# Fitting a minibinder to a helical face of DotI/IcmL

How do you cover a greasy patch of protein without stranding the charges around it? This site on a DotI/IcmL family type IV secretion protein poses that problem. Its helices expose nonpolar side chains, including isoleucine, phenylalanine, valine and leucine, among charged and polar ones that pay a price if they lose water without gaining a partner.

Target sequence: TFGSMTLSEAFNLDFVHYRKQITTLAPRFSEAGFAGYVNALQASNILDTIKKEKFNLTTTIGAGTLVNQGQMENGIWFWKFQYPVRMRLVGQTSTRPEQAFIFEITVRRVDPRIKPGGMEISQMVSRNAASGT

Starting binder, 89 residues: GIEEVERQLREARALDAELPPGKDPEYVRRARAILREGERLYRKYRGNREAMRVLDYALSYLYLVFHDQDEEEGLRRAEELLEKVRAEL

Co-folded model of the target and the binder:
């Protein structure tokens, strides 16, 4: 689906193409959603590691759970999902330990004349899976 | 939130201190201006949740500029977001 496909593309980055990968993804997000994505990359120093050490970010997205849905005050439909996410940085000669996260994303409708596909991620927040229960 | 802004300012200062030579001087100047203005707005409006949220968005674009994303677009979006903080408060 849109949410899991976007998460997979967002967190499977290679050291040769990551600039274009991120630029291609930016329209999938609102400003708030994109800030959440950048914050997730910052939390593990992912871009610096990819750029300076030639690591690839590899990620597995588990089955999502719909945890809320409804209409915003302006009538726009939204859906909120939680996804288990497992990330690993893989280098040319080494692999870092896998980390597990829970990502909560909000997907909302957008006029398809403005954004093809008619959807965007309007919020992305993550936490370590071990800290959540 | 204010904690993300504080972290982003720390990160931006660190990235600025280690900028490689060869980057376009005009973009470096604009990025540094955004960082200075971000620090000023943070100090002025740190108790205002909406201001901190918008500043977080601006600093997220600044972060990507320091990592060689589309520098013109990232700088423009960051500048627009900083202007929103100034204009709306």
């Amino acid at each position: 689906t849109f949410g899991s496909m976007t998460l997979s593309e967002a967190f499977n980055l290679d050291f040769v193409h990551y600039r274009k990968q991120i630029t291609t993804l930016a329209p999938r997000f609102s400003e708030a959603g994109f800030a959440g994505y950048v914050n997730a990359l910052q939390a593990s120093n992912i871009l610096d590691t990819i750029k300076k050490e030639k690591f690839n970010l590899t990620t597995t997205i588990g089955a999502g759970t719909l945890v809320n849905q409804g209409q915003m005050e302006n009538g726009i439909w939204f859906w909120k999902f939680q996804y288990p996410v497992r990330m690993r940085l893989v280098g040319q000669t080494s692999t870092r330990p896998e980390q597990a996260f829970i990502f909560e994303i909000t997907v909302r409708r957008v006029d398809p004349r403005i954004k093809p596909g008619g959807m965007e991620i309007s919020q992305m927040v993550s936490r370590n899976a071990a800290s959540g229960t | 939130g204010i904690e993300e802004v504080e972290r982003q300012l720390r990160e931006a200062r660190a990235l600025d201190a280690e900028l490689p030579p060869g980057k376009d001087p005009e973009y470096v100047r604009r990025a540094r201006a955004i960082l200075r203005e971000g620090e000023r707005l943070y100090r002025k409006y740190r108790g205002n949740r909406e201001a901190m949220r918008v500043l977080d968005y601006a600093l997220s674009y600044l972060y990507l500029v320091f990592h060689d994303q589309d520098e013109e677009e990232g700088l423009r979006r960051a500048e627009e977001l900083l202007e929103k903080v100034r204009a709306e408060l």

Nothing here was measured in a laboratory: all structures and effects on binding are computed predictions.

At the start, the binder's third helix supplied most of the contacts, running from Tyr57 to Asp68, while Arg7 on its first helix hydrogen-bonded to target Gln42. A script chose the substitutions, making each variant from the current lead, the best design up to that point.

## The face of helix 3

The first variant combined Y57D and Y63F. Binder Tyr57 had rested on the target's Ala32 and Ala35, and Tyr63 on its Val38 and Gln42. The pair ranked worse than the start, and the prediction could not place the binder reliably. Trading a ring for a short acid probably sacrificed nonpolar contact, though the two substitutions were not tested separately.

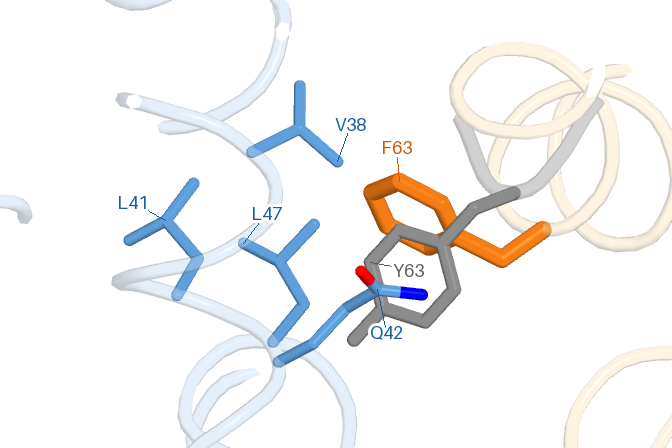
Y63F overlaid on the earlier pose near target Val38, Leu41, Gln42 and Leu47, with the old side chain gray, the new one orange and target residues blue. Only one of the repeated predictions is pictured each time, with dashes for its possible hydrogen bonds; the description keeps to bonds found in a majority of the models.

S60L enlarged a binder serine that sat against target Ala35 and Val38. The variant came out behind in the prediction, with no dependable binding orientation. Leucine suits such neighbors chemically, so the likelier problem was a lack of room between the helices.

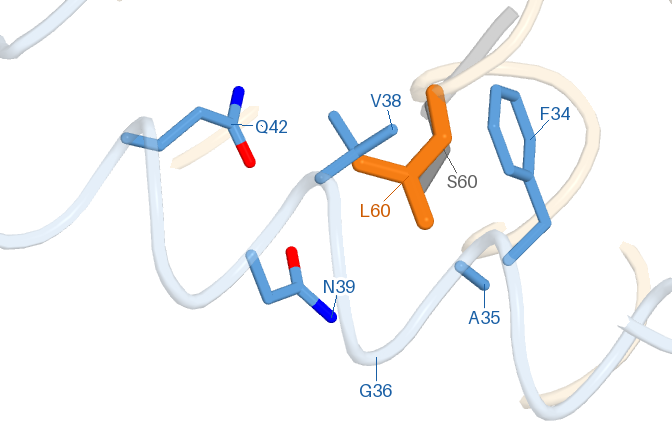
S60L overlaid on the earlier pose near target Phe34, Ala35, Val38 and Asn39.

Next came H67F, where the binder's histidine lay against target Leu47 and Asp48. It was expected to hurt binding, and the modelled arrangement became uncertain. Histidine offers both a flat ring and hydrogen-bonding nitrogens. Phenylalanine offers only the ring, perhaps a poor match beside an aspartate.

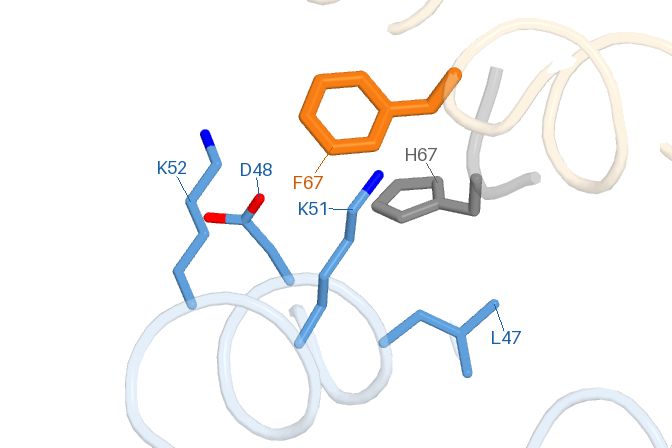
H67F overlaid on the earlier pose near target Leu47, Asp48, Lys51 and Lys52.

Y57P replaced the binder tyrosine covering target Ala32 and Ala35. This variant ranked worse and gave no trustworthy complex. Losing the broad ring may have been enough, and proline, which cannot donate a backbone hydrogen bond, could also have distorted the helix.

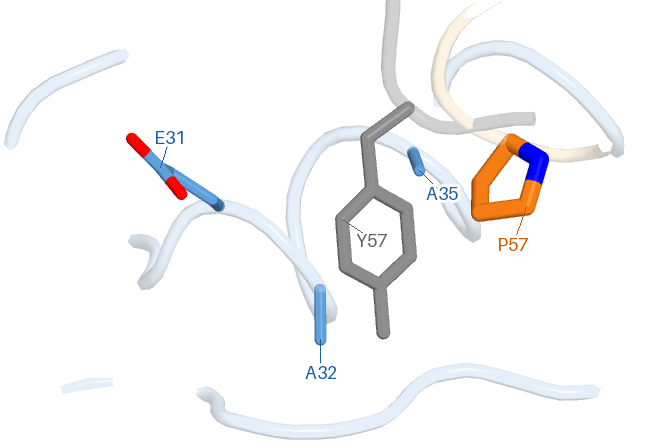
Y57P overlaid on the earlier pose near target Glu31, Ala32 and Ala35.

S60D and F66K were made together. Binder Ser60 touched target Ala35 and Val38, while Phe66 only grazed target Lys51. The combination fell behind in the prediction, leaving the binder's position unresolved. An acid could have been buried against nonpolar groups, or the new lysine repelled by Lys51. Either might explain the result, and the starting design remained the current lead.

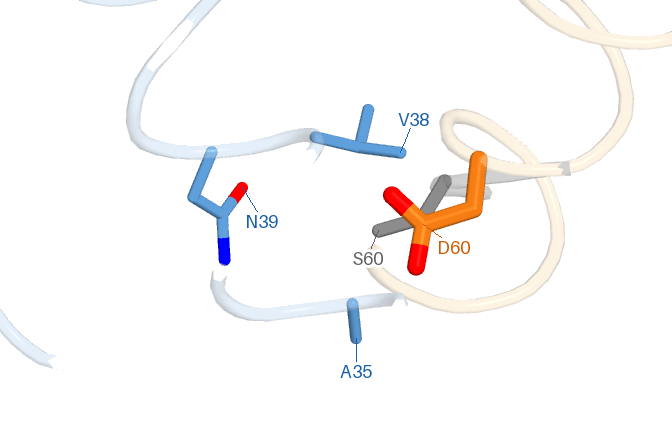
S60D overlaid on the earlier pose near target Ala35, Val38 and Asn39.

## Helix 1 and the neighboring aromatic residues

D16E added one methylene group to an aspartate on binder helix 1 that had no consistent contact with the target. The variant ranked far better and became the current lead. Glu16 formed a salt bridge with target Arg19 and both touched and hydrogen-bonded to Thr23. Since the charge was unchanged, extra reach was the likely advantage.

The whole binder also shifted. Its Leu9 and Arg13 met target Glu31, the arginine through a salt bridge, and its Tyr57 now lay against target Glu31 and Phe34. Binder His67 stopped packing against target Asp48.

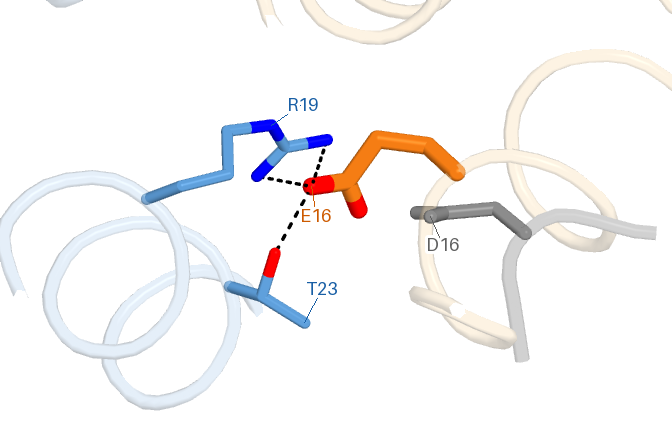
D16E near target Arg19 and Thr23, with the old binder overlaid on the new pose.

The next variant paired E16R with Y61K. Binder Glu16 had engaged target Arg19 and Thr23, and Tyr61 had covered target Glu31 and Phe34. Together, the substitutions were expected to hurt binding greatly. Arg16 hydrogen-bonded to Thr23 and the backbone of Arg19, but the salt bridge was gone, and Lys61 retained only the Phe34 contact. Charge reversal and loss of the ring were both plausible causes.

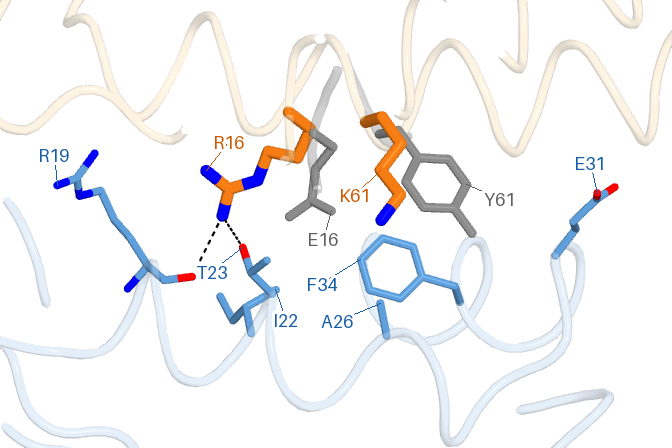
E16R and Y61K near target Arg19, Ile22, Thr23, Ala26, Glu31 and Phe34.

Y63F then returned alongside A33E. In the current lead, binder Tyr63 touched target Gln42, while Ala33, on helix 2, made no lasting target contact. The pair came out ahead in the prediction, and both substitutions were carried forward.

Phe63 reached target Val38 and Leu47 as well as Gln42, whereas Glu33 made no steady contact. Binder Glu16 gained a salt bridge to target Lys20 and backbone hydrogen bonds with Arg19 and Lys20, while binder Leu9 and Arg13 lost their hold on target Glu31. Removing the hydroxyl may have let the ring settle into nonpolar surroundings, but neither substitution can take sole credit. The gain also hinted that Y57D had been the liability in the first variant, although the background differed.

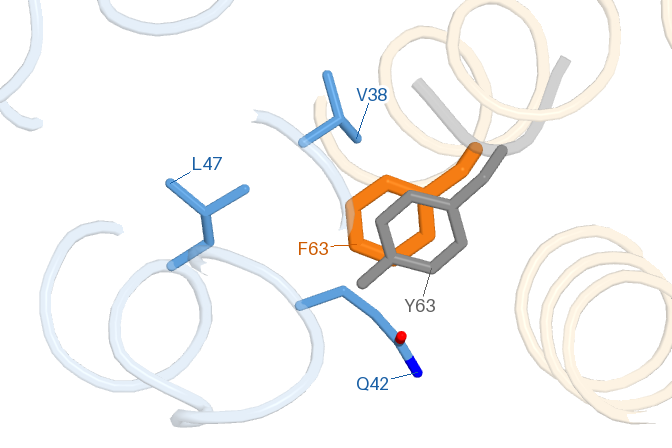
Y63F near target Val38, Gln42 and Leu47.

## Contacts around target Phe34, Val38 and Arg19

Y57R put an arginine where the binder's tyrosine lay against target Glu31 and Phe34. It ranked far worse, and no convincing binding orientation emerged. A possible salt bridge to Glu31 apparently could not compensate for the ring. All three variants that removed Tyr57 had fallen behind, suggesting that its broad aromatic surface mattered.

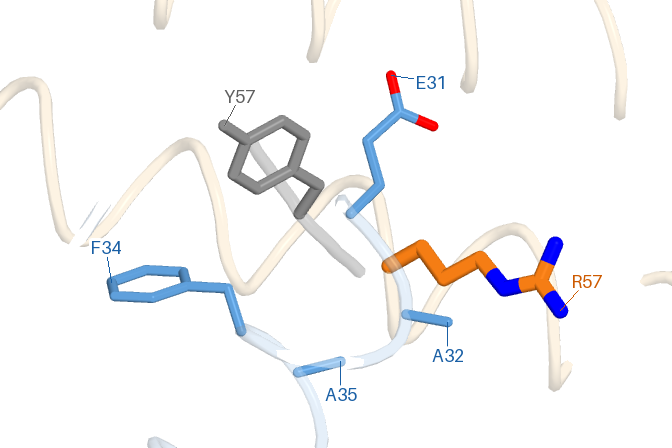
Y57R near target Glu31, Ala32, Phe34 and Ala35.

L64I swapped in an isomer of the binder leucine nestled against target Ile22 and Val38. The variant came out far behind in the prediction. Ile64 kept both neighbors, so the local contacts did not explain the drop. Farther away, binder Glu16 and Ala17 lost backbone hydrogen bonds to target Lys20, while His67 gained one to the backbone of target Asp48. Isoleucine branches closer to the backbone and may have subtly changed how the helix sat.

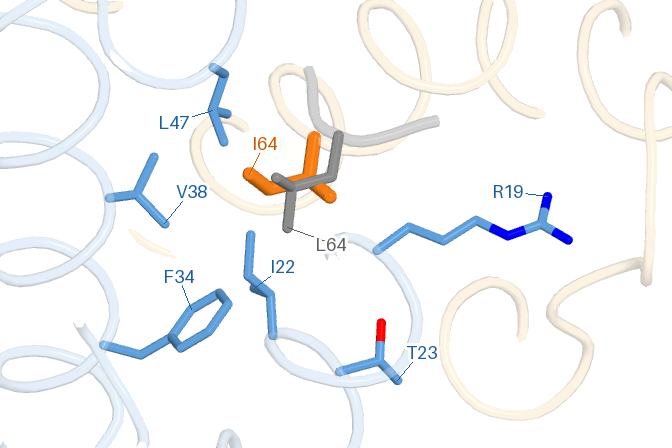
L64I near target Arg19, Ile22, Thr23, Phe34, Val38 and Leu47.

E16L and F63V came as a pair. Binder Glu16 had linked target Arg19, Lys20 and Thr23, while Phe63 had spanned target Val38, Gln42 and Leu47. The predicted damage to binding was large. In a shifted pose, Leu16 touched Thr23 and Phe34 but could form no salt bridges, and Val63 merely brushed Gln42. Binder Leu9 and Arg13 regained target Glu31, apparently too little to offset losses at two positions.

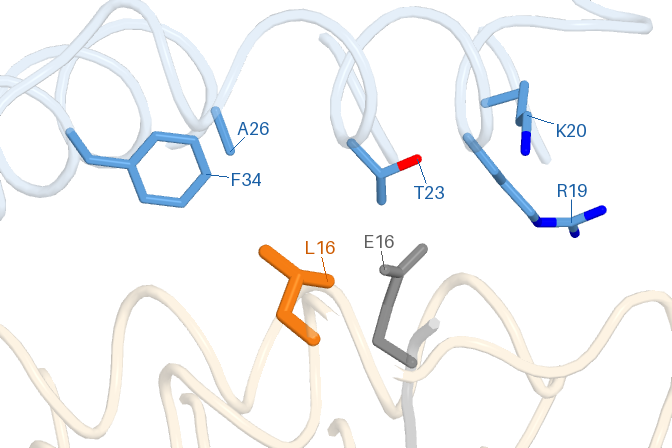
E16L near target Arg19, Lys20, Thr23, Ala26 and Phe34.

D68P targeted the end of binder helix 3, where the aspartate formed a salt bridge with target Arg19 and backbone hydrogen bonds with Tyr18 and Lys51. The variant ranked far worse, with no reliable placement on the target. Proline removed the charge and constrained the backbone, so it probably disrupted both kinds of interaction.

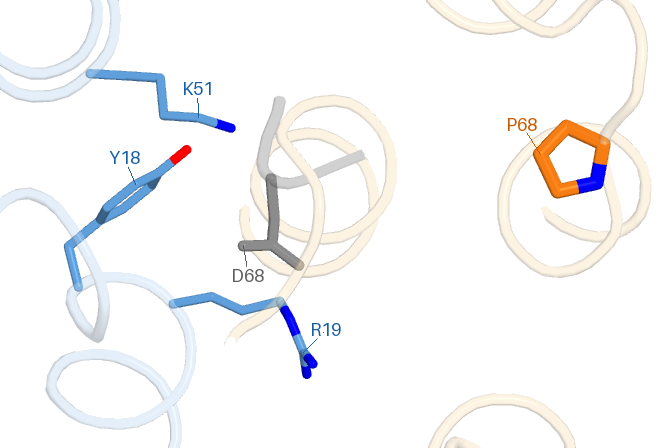
D68P overlaid on the earlier pose near target Tyr18, Arg19 and Lys51.

L64V shortened the binder side chain in contact with target Ile22 and Val38. It was expected to hurt binding severely. Val64 touched target Phe34 instead, the binder shifted, and its Glu16 lost target Arg19, although its Leu9 and Arg13 returned to target Glu31. Valine and isoleucine both branch at the first side-chain carbon, so their shared outcome suggested a preference for leucine's particular shape.

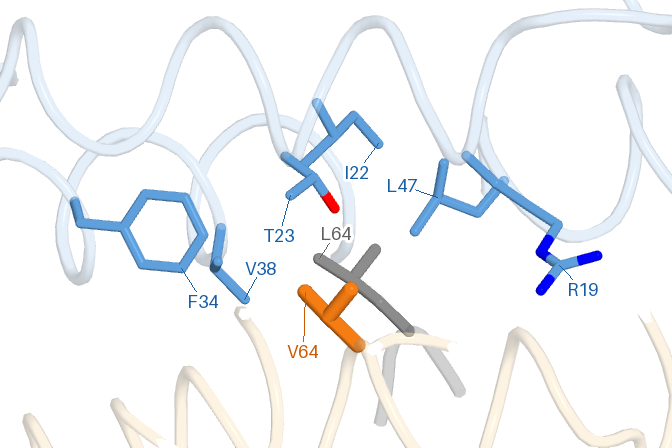
L64V near target Arg19, Ile22, Thr23, Phe34, Val38 and Leu47.

## The rim at target Glu31 and Lys51

L9F enlarged a leucine on binder helix 1 that only skimmed target Glu31. The variant ranked worse. Phe9 made fuller contact with Glu31, and binder Leu19 and Tyr57 picked up contacts too, but binder Glu16 lost its salt bridge and backbone hydrogen bond to target Lys20. The added bulk may have nudged the binder away from more valuable polar interactions.

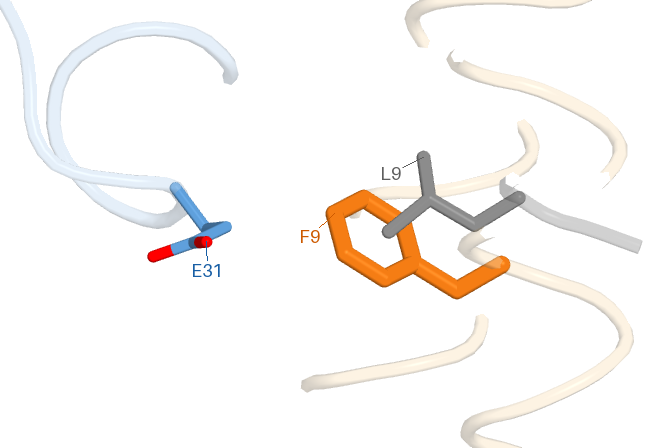
L9F beside target Glu31.

D70E lengthened an aspartate in the binder loop after helix 3, where it formed a salt bridge with target Lys51. The prediction was essentially unchanged, and the current lead kept its aspartate. Glu70 simply rested against Lys51, while binder Asp68 took over the salt bridge and His67 lost its backbone hydrogen bond to that lysine. The gains and losses seemed to cancel.

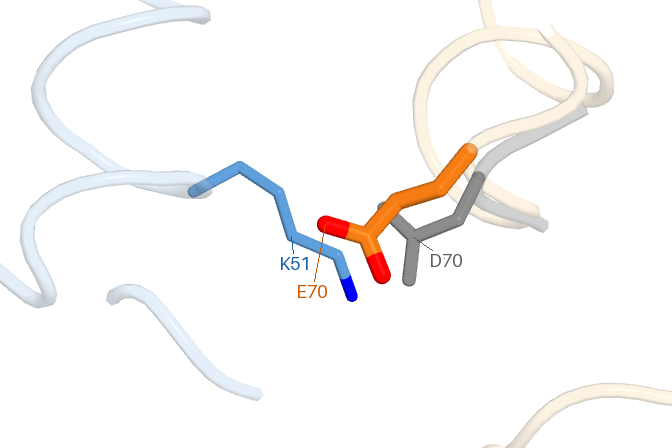
D70E beside target Lys51.

L9N placed a small polar side chain where binder Leu9 lightly touched target Glu31. It ranked about level with the current lead and was not kept. Asn9 had no consistent target contact, suggesting that the leucine had contributed little to the interface.

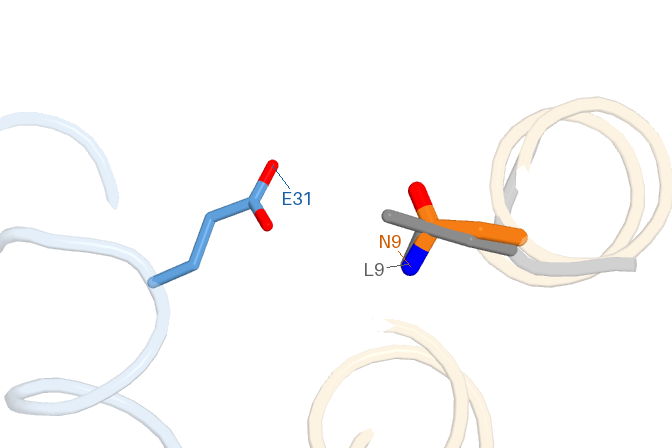
L9N beside target Glu31.

## What the target favors

The best design overall carried D16E, A33E and Y63F. It ranked far better than the start, and its interface was predicted with confidence.

Final binder: GIEEVERQLREARALEAELPPGKDPEYVRRAREILREGERLYRKYRGNREAMRVLDYALSYLFLVFHDQDEEEGLRRAEELLEKVRAEL

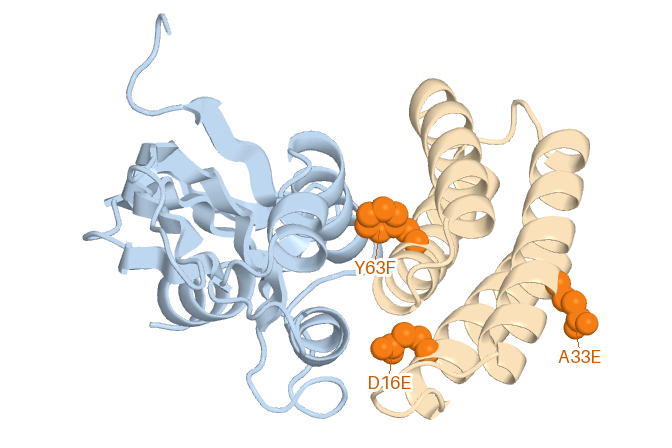
The final complex, with the target pale blue, the binder pale orange and side chains that differ from the start shown as orange spheres.

The predictions favor a closely fitted core on binder helix 3. That means an aromatic ring at 57 against target Glu31 and Phe34, a small residue at 60 against Val38, and leucine at 64 against Ile22 and Val38. Binder Tyr61 and Phe63 extend this surface, although they were only changed in combinations. Binder Arg86 adds modelled hydrogen bonds to target Asn39 and Gln42, but its importance was untested.

Around that core, the predictions favor acids facing the target's positive charges. Glutamate at binder position 16, the largest gain, reaches target Arg19, Lys20 and Thr23. Binder Asp68 also pairs with Arg19, while His67 combines ring packing with hydrogen bonds to target Tyr18 and Asp48. Binder position 70 tolerates either acid, and position 9 needs little contact.

The changes to avoid are prolines at 57 or 68, charges in place of the core's rings, bulk at 9 or 60, a purely nonpolar ring at 67, and valine or isoleucine at 64. In these models, the target rewards side chains with the right shape to fit its nonpolar center and enough reach to meet its charged edge.